# Fitting a helical minibinder to a pentapeptide repeat protein

A surface that mixes aromatic rings with charged groups poses a chemical problem. Covering the rings calls for nonpolar atoms, yet a charge stripped of water is costly unless it finds a partner. The target here, a pentapeptide repeat-containing protein from Rothia nasisuis, offered such a surface, formed mostly by loops. Every structure and binding outcome below came from computation rather than experiment.

Target sequence (possibly one domain of the protein): AYLVGADLAGAGLQGAHLEGANLGGAHLEGAQLVGADLAGANLGGAHLERAYLAAANLEEADLEGAHLERAYLWDVHLEGANLMDARLDKASFFDEFEENPQNPEVRGRIIDQLKASAILPAEDELLKAEGFDQTLVDEIIQAHKEEQAGKEE

Starting binder, 80 residues: SDLVDELKEIQDSLTDEERLEIAEELLEIINEEAEGLTRKERAQFTQALGGIKEVKEENTLEAFKNAVDGLENANEQLAQ

Co-folded model of the target and the binder:
């Protein structure tokens, strides 16, 4: 679907089928996207502040320059996603009500989600995500480098 | 669903204190409903939990309405 610049703020899109959709620059602030399929979607520059993206499929999605401040990204699928210049201030990659970001299992899941992306956000943006400390960010970056080295075959 | 309908009728009339008390009660209700759910099923409550978090941090009517809408959405998704 062609939705460039569309105003979808607060939209109820839970489980929506949006594979390959062109949502560049769309306003998706606070949108309910839990479990939505956005595989291969263009979300470049999209406004996803406070969006509910838990369990969403973002495989191969283009999120270059996306505004993900305060977004809920618990269990998102980011394999192949482009997160270049994505903004992550207070974005959450874990269930803040039941999970502790210092728990090794929680940290491992965060690393697994982000290492699978094609392009990571900048280090200083990763440090802005909820519960991220320098050690976790270093581990994400290292795991991503190792993942990319395996793909050069 | 009866709870969501009731909350929608009274939410504009709640005091700041009442909003916080109800937000805490909603968190307890969600935790009880989430018992036995998979992580995928539990993710349906993310909007409600986010709204509750916002009520505790800033206690605005908008945050409370977001929590109520989140509970409605979760109930609808889990029913289907």
């Amino acid at each position: 679907a062609y939705l460039v610049g569309a105003d979808l703020a607060g939209a109820g899109l839970q489980g929506a089928h949006l594979e390959g959709a062109n949502l560049g620059g769309a306003h998706l602030e606070g949108a309910q996207l839990v479990g939505a399929d956005l595989a291969g979607a263009n979300l470049g520059g999209a406004h996803l502040e406070r969006a509910y993206l838990a369990a969403a499929n973002l495989e191969e999605a283009d999120l270059e320059g996306a505004h993900l401040e305060r977004a809920y990204l618990w269990d998102v699928h980011l394999e192949g996603a482009n997160l270049m210049d994505a903004r992550l201030d207070k974005a959450s990659f874990f269930d803040e009500f039941e999970e502790n970001p210092q728990n090794p299992e929680v940290r491992g899941r965060i690393i697994d989600q982000l290492k699978a992306s094609a392009i990571l956000p900048a280090e200083d943006e990763l440090l802005k995500a909820e519960g991220f400390d320098q050690t976790l960010v270093d581990e994400i970056i290292q795991a991503h480098k190792e993942e990319q080295a395996g793909k050069e075959e | 669903s009866d709870l969501v309908d009731e909350l929608k009728e009274i939410q504009d009339s709640l005091t700041d204190e009442e909003r916080l008390e109800i937000a805490e009660e909603l968190l307890e209700i969600i935790n009880e409903e989430a018992e036995g759910l998979t992580r995928k099923e539990r993710a349906q409550f993310t909007q409600a939990l986010g709204g509750i978090k916002e009520v505790k941090e800033e206690n605005t009517l908008e945050a409370f309405k977001n929590a109520v809408d989140g509970l409605e959405n979760a109930n609808e998704q889990l029913a289907q």

In the starting model, the binder's third helix supplied most contacts. Its middle lay against target Tyr52 and Tyr72, while Arg39, Arg42, Lys53 and Glu57 formed salt bridges. Binder Leu27 and Leu49 touched target Phe97.

All mutations were in the binder. Each variant was built on, and compared with, the best design so far, called the template. Mutations always came in groups, so explanations involving any single one are inferences.

## Variant 1: tyrosine in place of Gln47, alanine in place of Leu49

The predicted verdict on this pair was reduced binding. Gln47 had rested against target Gln32 and Tyr52, and Leu49 against target Phe97. Alanine may have left that ring poorly covered, or tyrosine may have fitted badly, but no reliable complex emerged to distinguish these possibilities. The starting design remained the template.

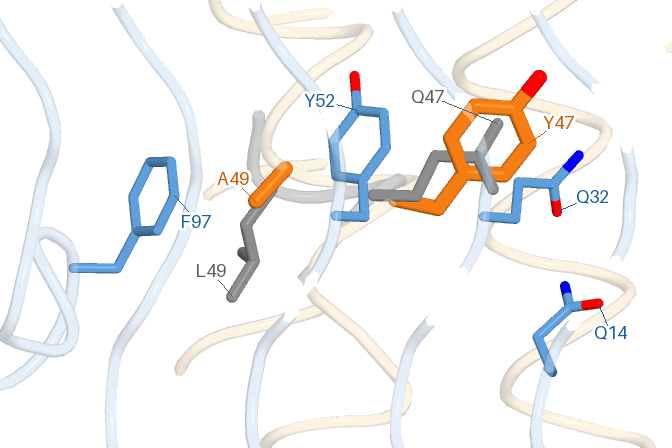
Tyrosine in place of Gln47 and alanine in place of Leu49, with target Gln32, Tyr52 and Phe97; old side chains are gray, new ones orange and target residues blue. Here and below, any dashes link polar atoms that lie close in one sampled model; the discussion ignores those that don't recur across predictions.

## Variant 2: glutamate in place of Gly50, serine in place of Glu54

Following these mutations, the binder was expected to bind less tightly. Gly50 had grazed target Tyr72, and Glu54 target Arg50 and Tyr52. The variant could not be placed with confidence and was dropped. Glycine's position may have had little room for a charged side chain.

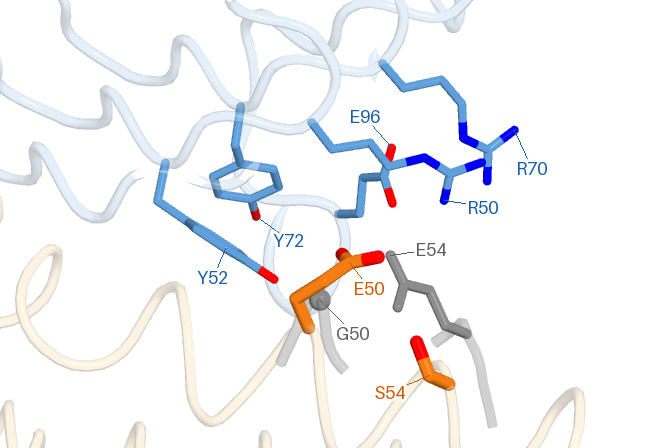
Glutamate in place of Gly50 and serine in place of Glu54, with target Arg50, Tyr52 and Tyr72.

## Variant 3: methionine in place of Gln44, arginine in place of Gln47, serine in place of Glu58

Once these mutations were made, the modelled interaction was undermined. Of the original third-helix residues, Gln47 had met target Gln32 and Tyr52, Gln44 had only brushed target Val34, and Glu58 had no consistent partner. Without a dependable model, the cause stayed unresolved. The template was unchanged.

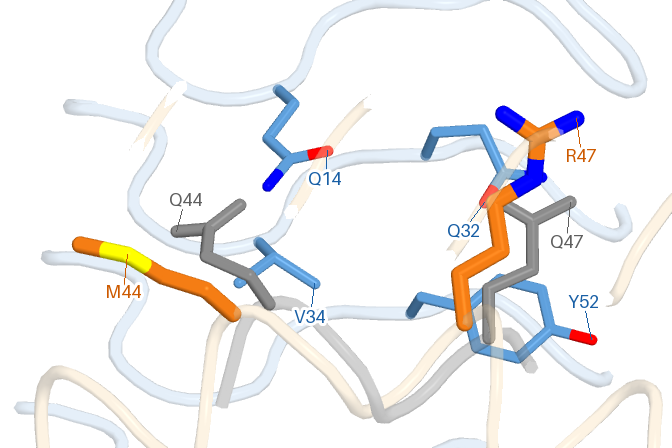
Arginine in place of Gln47 and methionine in place of Gln44, with target Gln32, Val34 and Tyr52.

## Variant 4: leucine in place of Thr46, asparagine in place of Lys53

Judged against the template, this variant's predicted hold was looser. Thr46 had fitted against target Ala54 and Tyr72, where leucine might be too large. Neutral asparagine could not replace the salt bridge from Lys53 to target Glu96. No trustworthy arrangement was found, and neither mutation was kept.

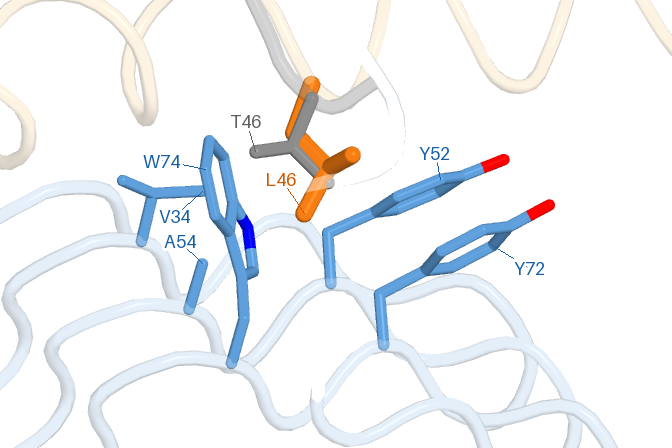
Leucine in place of Thr46, with target Ala54, Tyr72 and Trp74.

## Variant 5: arginine in place of Asn31, lysine in place of Leu49

The computed verdict was greatly improved binding. On the second helix, Asn31 had scarcely reached target Glu98. Arg31 lay along that residue, formed a salt bridge with it and hydrogen-bonded to the backbone of target Phe97. Lys49 preserved leucine's contact with Phe97, added target Trp74 and paired with target Asp95 and Glu98.

Lysine plausibly suited this spot because its hydrocarbon stem could cover rings while its charged tip met carboxylates. Binder Arg42 gave up its bridges to those same acids, while Ile52 gained contact with target Phe97. This variant became the template.

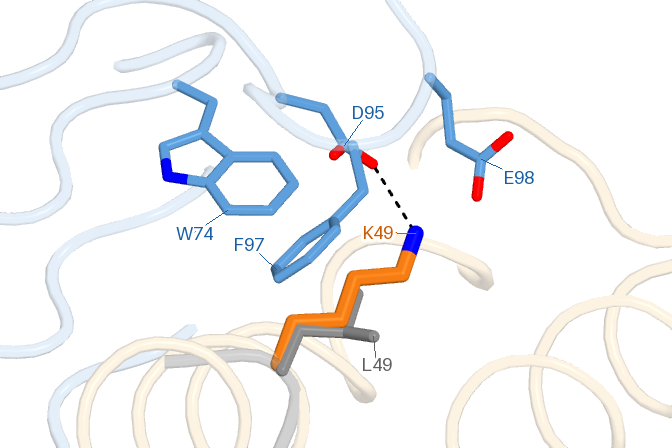
Lysine in place of Leu49, with target Trp74, Asp95, Phe97 and Glu98.

## Variant 6: valine in place of Arg31, alanine in place of Gln47, arginine in place of Lys53

With these mutations, the binder was predicted to bind far less tightly. Val31 still touched target Glu98 but lost arginine's salt bridge and backbone hydrogen bond. Ala47 kept glutamine's neighbours. Arg53 retained the bridge to target Glu96 and added bonds to target Ser92 and Glu130, but approached the like charge of target Arg70. The new bonds apparently could not offset these costs, and the template stood.

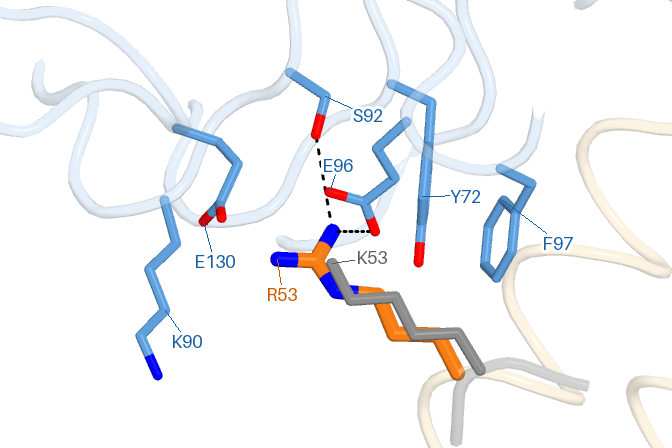
Arginine in place of Lys53, with target Tyr72, Ser92, Glu96, Phe97 and Glu130.

## Variant 7: lysine in place of Gln47, tyrosine in place of Lys56

These mutations strengthened the predicted interaction. Lys47 lay against target Gln32 and Tyr52, as glutamine had. Where Lys56 had only skimmed target Phe97, Tyr56 settled against it, probably covering more of the ring. On the fourth helix, Asn73 gained a hydrogen bond to target Gln14, while Asn66 lost one to target Tyr52. Both mutations entered the template.

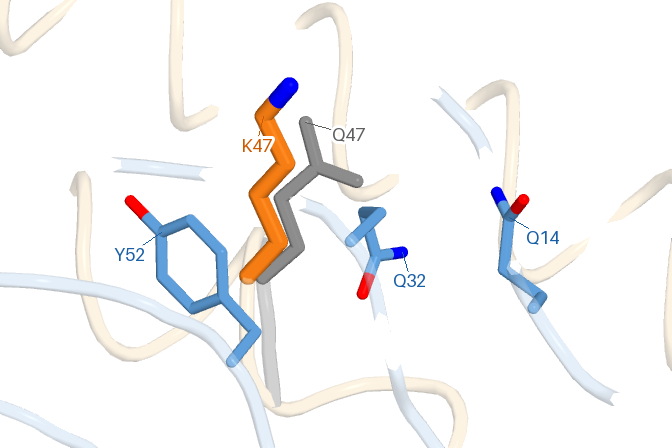
Lysine in place of Gln47, with target Gln14, Gln32 and Tyr52.

## Variant 8: aspartate in place of Leu27, tyrosine in place of Gln44

Relative to the template, the modelled hold was much looser. Aspartate put a negative charge where Leu27 had covered target Phe97, in an already acidic loop. Tyrosine added bulk where Gln44 had brushed target Val34. Either could have interfered, but no credible complex was obtained, and both were discarded.

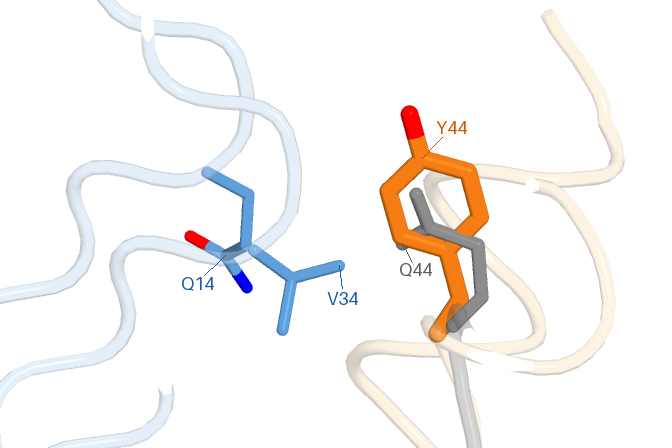
Tyrosine in place of Gln44, with target Gln14 and Val34.

## Variant 9: glutamate in place of Arg39, leucine in place of Lys49

The verdict here was sharply reduced predicted binding. Arg39, at the start of the third helix, had bridged target Asp75 and Glu99, which glutamate would be expected to repel. Leucine could not reproduce the bridges from Lys49 to target Asp95 and Glu98. The binder's placement became uncertain, and the template was retained.

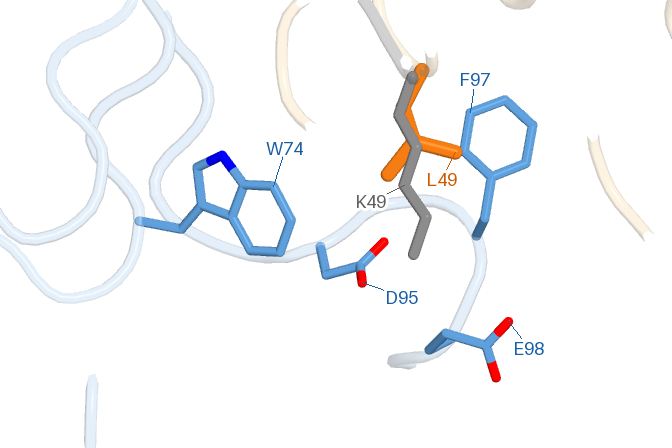
Leucine in place of Lys49, with target Trp74, Asp95, Phe97 and Glu98.

## Variant 10: isoleucine in place of Arg39, arginine in place of Gln77

Following these mutations, the binder was expected to bind less tightly. Ile39 touched target Asp75 but formed no salt bridges. Arg77 made fuller contact with target Gln14 than glutamine had. Although Arg39 had sat near the like charge of target Arg109, its acidic partners seemed to outweigh that drawback. Neither mutation was carried forward.

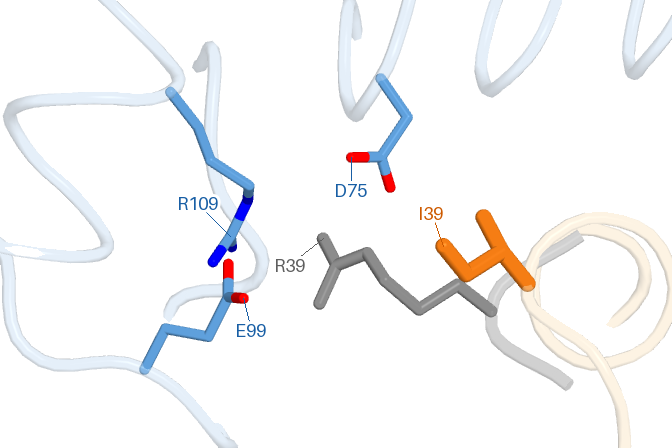
Isoleucine in place of Arg39, with target Asp75, Glu99 and Arg109.

## Variant 11: tyrosine in place of Arg39, valine in place of Tyr56

Once this pair was introduced, the computed interaction was severely undermined. Tyr39 exchanged arginine's salt bridges for contact with target Ala55, and the short Val56 no longer reached target Phe97. Both charge pairing and ring coverage were lost, which probably explained the decline. The template stayed.

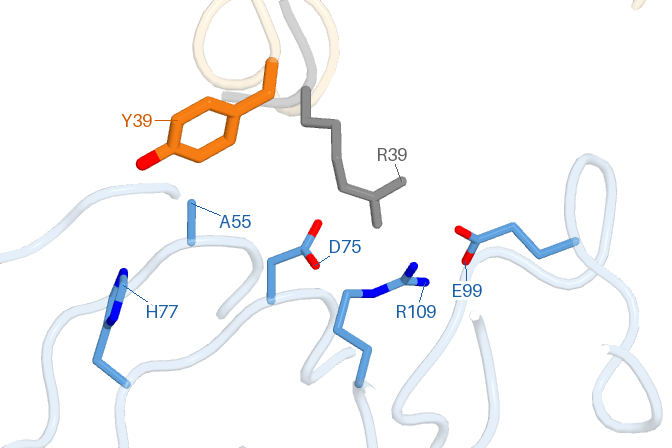
Tyrosine in place of Arg39, with target Ala55, Asp75, Glu99 and Arg109.

## Variant 12: methionine in place of Leu27, arginine in place of Glu54

Against the template, this variant's predicted hold was far looser. Met27 made only glancing contact with target Phe97, and neighbouring binder Arg31 lost its backbone hydrogen bond there. Glu54 had by now formed a salt bridge with target Arg50, whereas Arg54 found no lasting partner, consistent with charge repulsion. The variant was set aside.

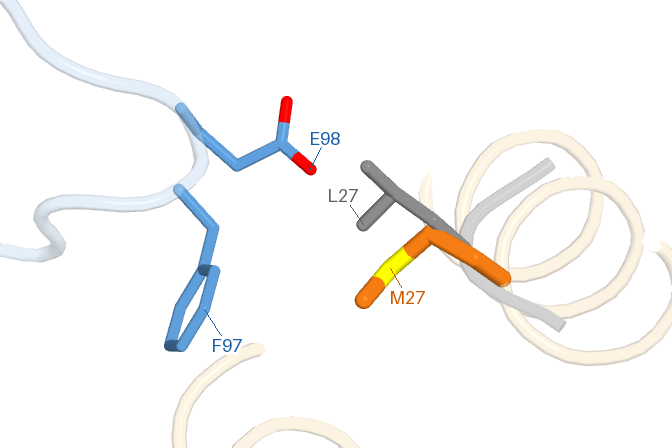
Methionine in place of Leu27, with target Phe97 and Glu98.

## Variant 13: alanine in place of Glu9, alanine in place of Leu14, aspartate in place of Asn73

The modelled verdict was improved binding. Position 9, in the first helix, and position 14, in a loop, had no persistent target contact before or after. Asp73 kept asparagine's hydrogen bond to target Gln32 but lost contact with target Gln14. Elsewhere, Arg39 settled against target Asp75 and Thr46 left target Tyr52. These contacts did not explain the gain. All three mutations joined the template.

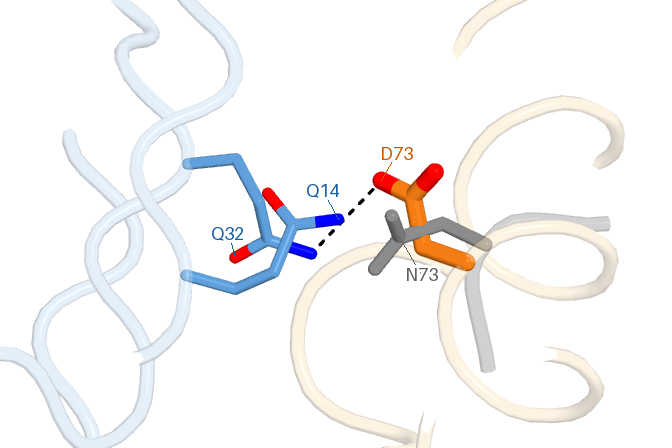
Aspartate in place of Asn73, with target Gln14 and Gln32.

## Variant 14: arginine in place of Lys47, aspartate in place of Glu54, lysine in place of Glu57

After these mutations, the binder was predicted to bind much less tightly. Arg47 kept lysine's neighbours, although Asp73 lost its hydrogen bond. Asp54 had the same charge as glutamate but apparently too little reach, losing the bridge to target Arg50 and a hydrogen bond to target Tyr72. Charge reversal at position 57 removed the bridge to target Arg70. The template was kept.

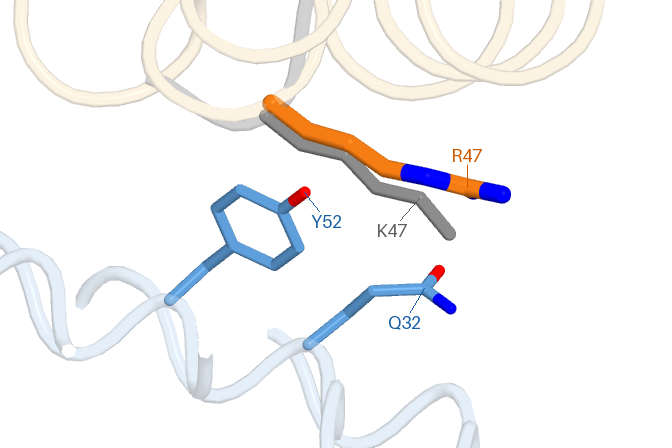
Arginine in place of Lys47, with target Gln32 and Tyr52.

## Variant 15: histidine in place of Leu27, threonine in place of Lys49

This pair greatly undermined the predicted interaction. Both new residues still touched target Phe97, but Thr49 lacked lysine's contacts with target Trp74, Asp95 and Glu98, and Arg31 lost its backbone hydrogen bond. Covering the phenylalanine seemed insufficient without the surrounding polar bonds. Neither mutation was adopted.

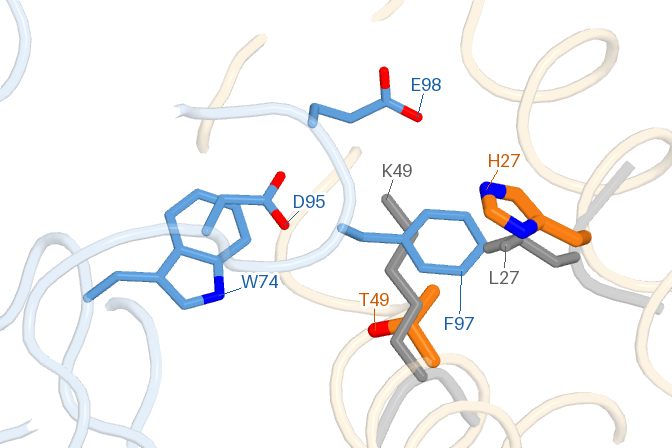
Threonine in place of Lys49 and histidine in place of Leu27, with target Trp74, Asp95, Phe97 and Glu98.

## Variant 16: histidine in place of Arg31, tyrosine in place of Lys47

Compared with the template, the computed hold was much looser. His31 hydrogen-bonded to target Glu98 but lacked arginine's salt bridge and backbone bond, perhaps because histidine is shorter and mostly neutral. Tyr47 kept lysine's contacts and gained a hydrogen bond to target Gln32, while Asp73 lost its own. The template remained.

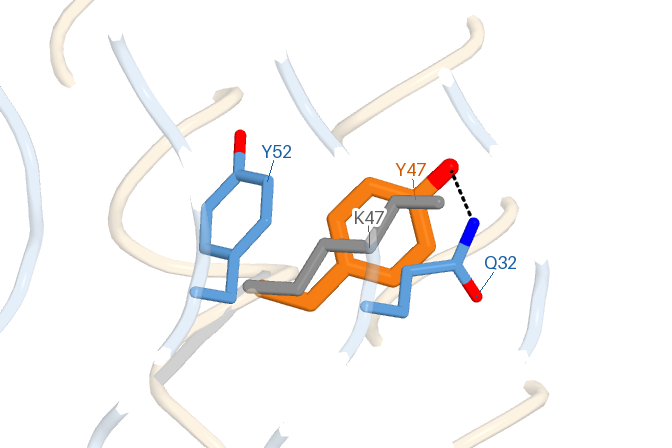
Tyrosine in place of Lys47, with target Gln32 and Tyr52.

## Variant 17: valine in place of Leu27, leucine in place of Glu58, valine in place of Asp73

The predicted verdict was greatly reduced binding. Val27 still met target Phe97, but Leu58 lost the bridge that Glu58 had come to make with target Arg50. Val73 traded its predecessor's hydrogen bond to target Gln32 for contact with target Gln14. Lys49 also lost its bridge to target Glu98. Nonpolar groups appeared to be poor substitutes along this polar edge, and the mutations were not kept.

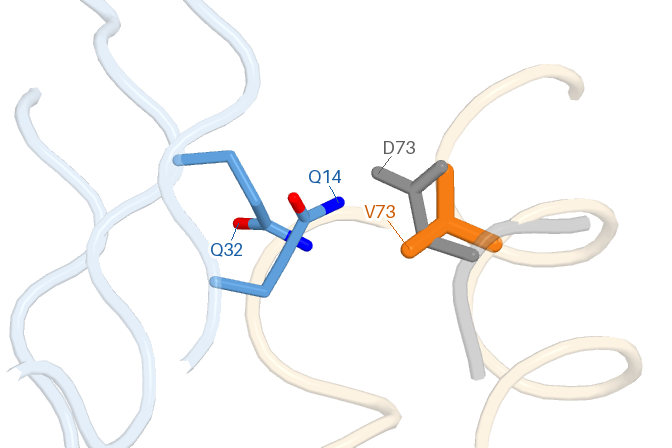
Valine in place of Asp73, with target Gln14 and Gln32.

## The final design and what the target asks of a binder

Variant 13 was the best overall, with a confidently modelled interface and far better predicted binding than the start. It carried Ala9, Ala14, Arg31, Lys47, Lys49, Tyr56 and Asp73.

Final sequence: SDLVDELKAIQDSATDEERLEIAEELLEIIREEAEGLTRKERAQFTKAKGGIKEVYEENTLEAFKNAVDGLEDANEQLAQ

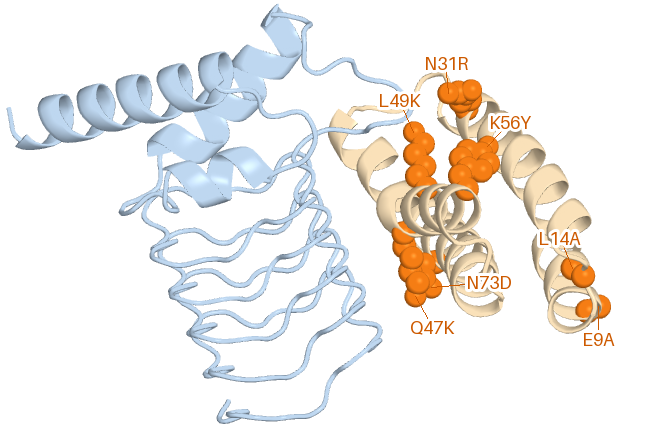
The whole final complex, with the target pale blue, the binder pale orange and side chains that differ from the start as orange spheres.

The predictions favored surrounding target Phe97 with nonpolar surface, supplied by binder Leu27, Ile52, Tyr56 and the stems of Lys49 and Lys53. They also favored long, positive side chains facing the target's acids: Arg31 for Glu98, Arg39 for Asp75 and Glu99, Lys49 for Asp95 and Glu98, and Lys53 for Glu96.

Opposite target Arg50 and Arg70, the preferred charge was negative, provided by binder Glu54, Glu57 and Glu58. Compact Thr46 fitted against target Ala54, Tyr72 and Trp74, Lys47 lay against target Tyr52, and Asp73 hydrogen-bonded to target Gln32.

Although no mutation was tested alone, the predictions argued against shortening, neutralizing or reversing the residues in these salt bridges, replacing Leu27, or adding bulk at binder positions 46 and 50. They leaned toward side chains that could cover a ring and satisfy a nearby charge at once.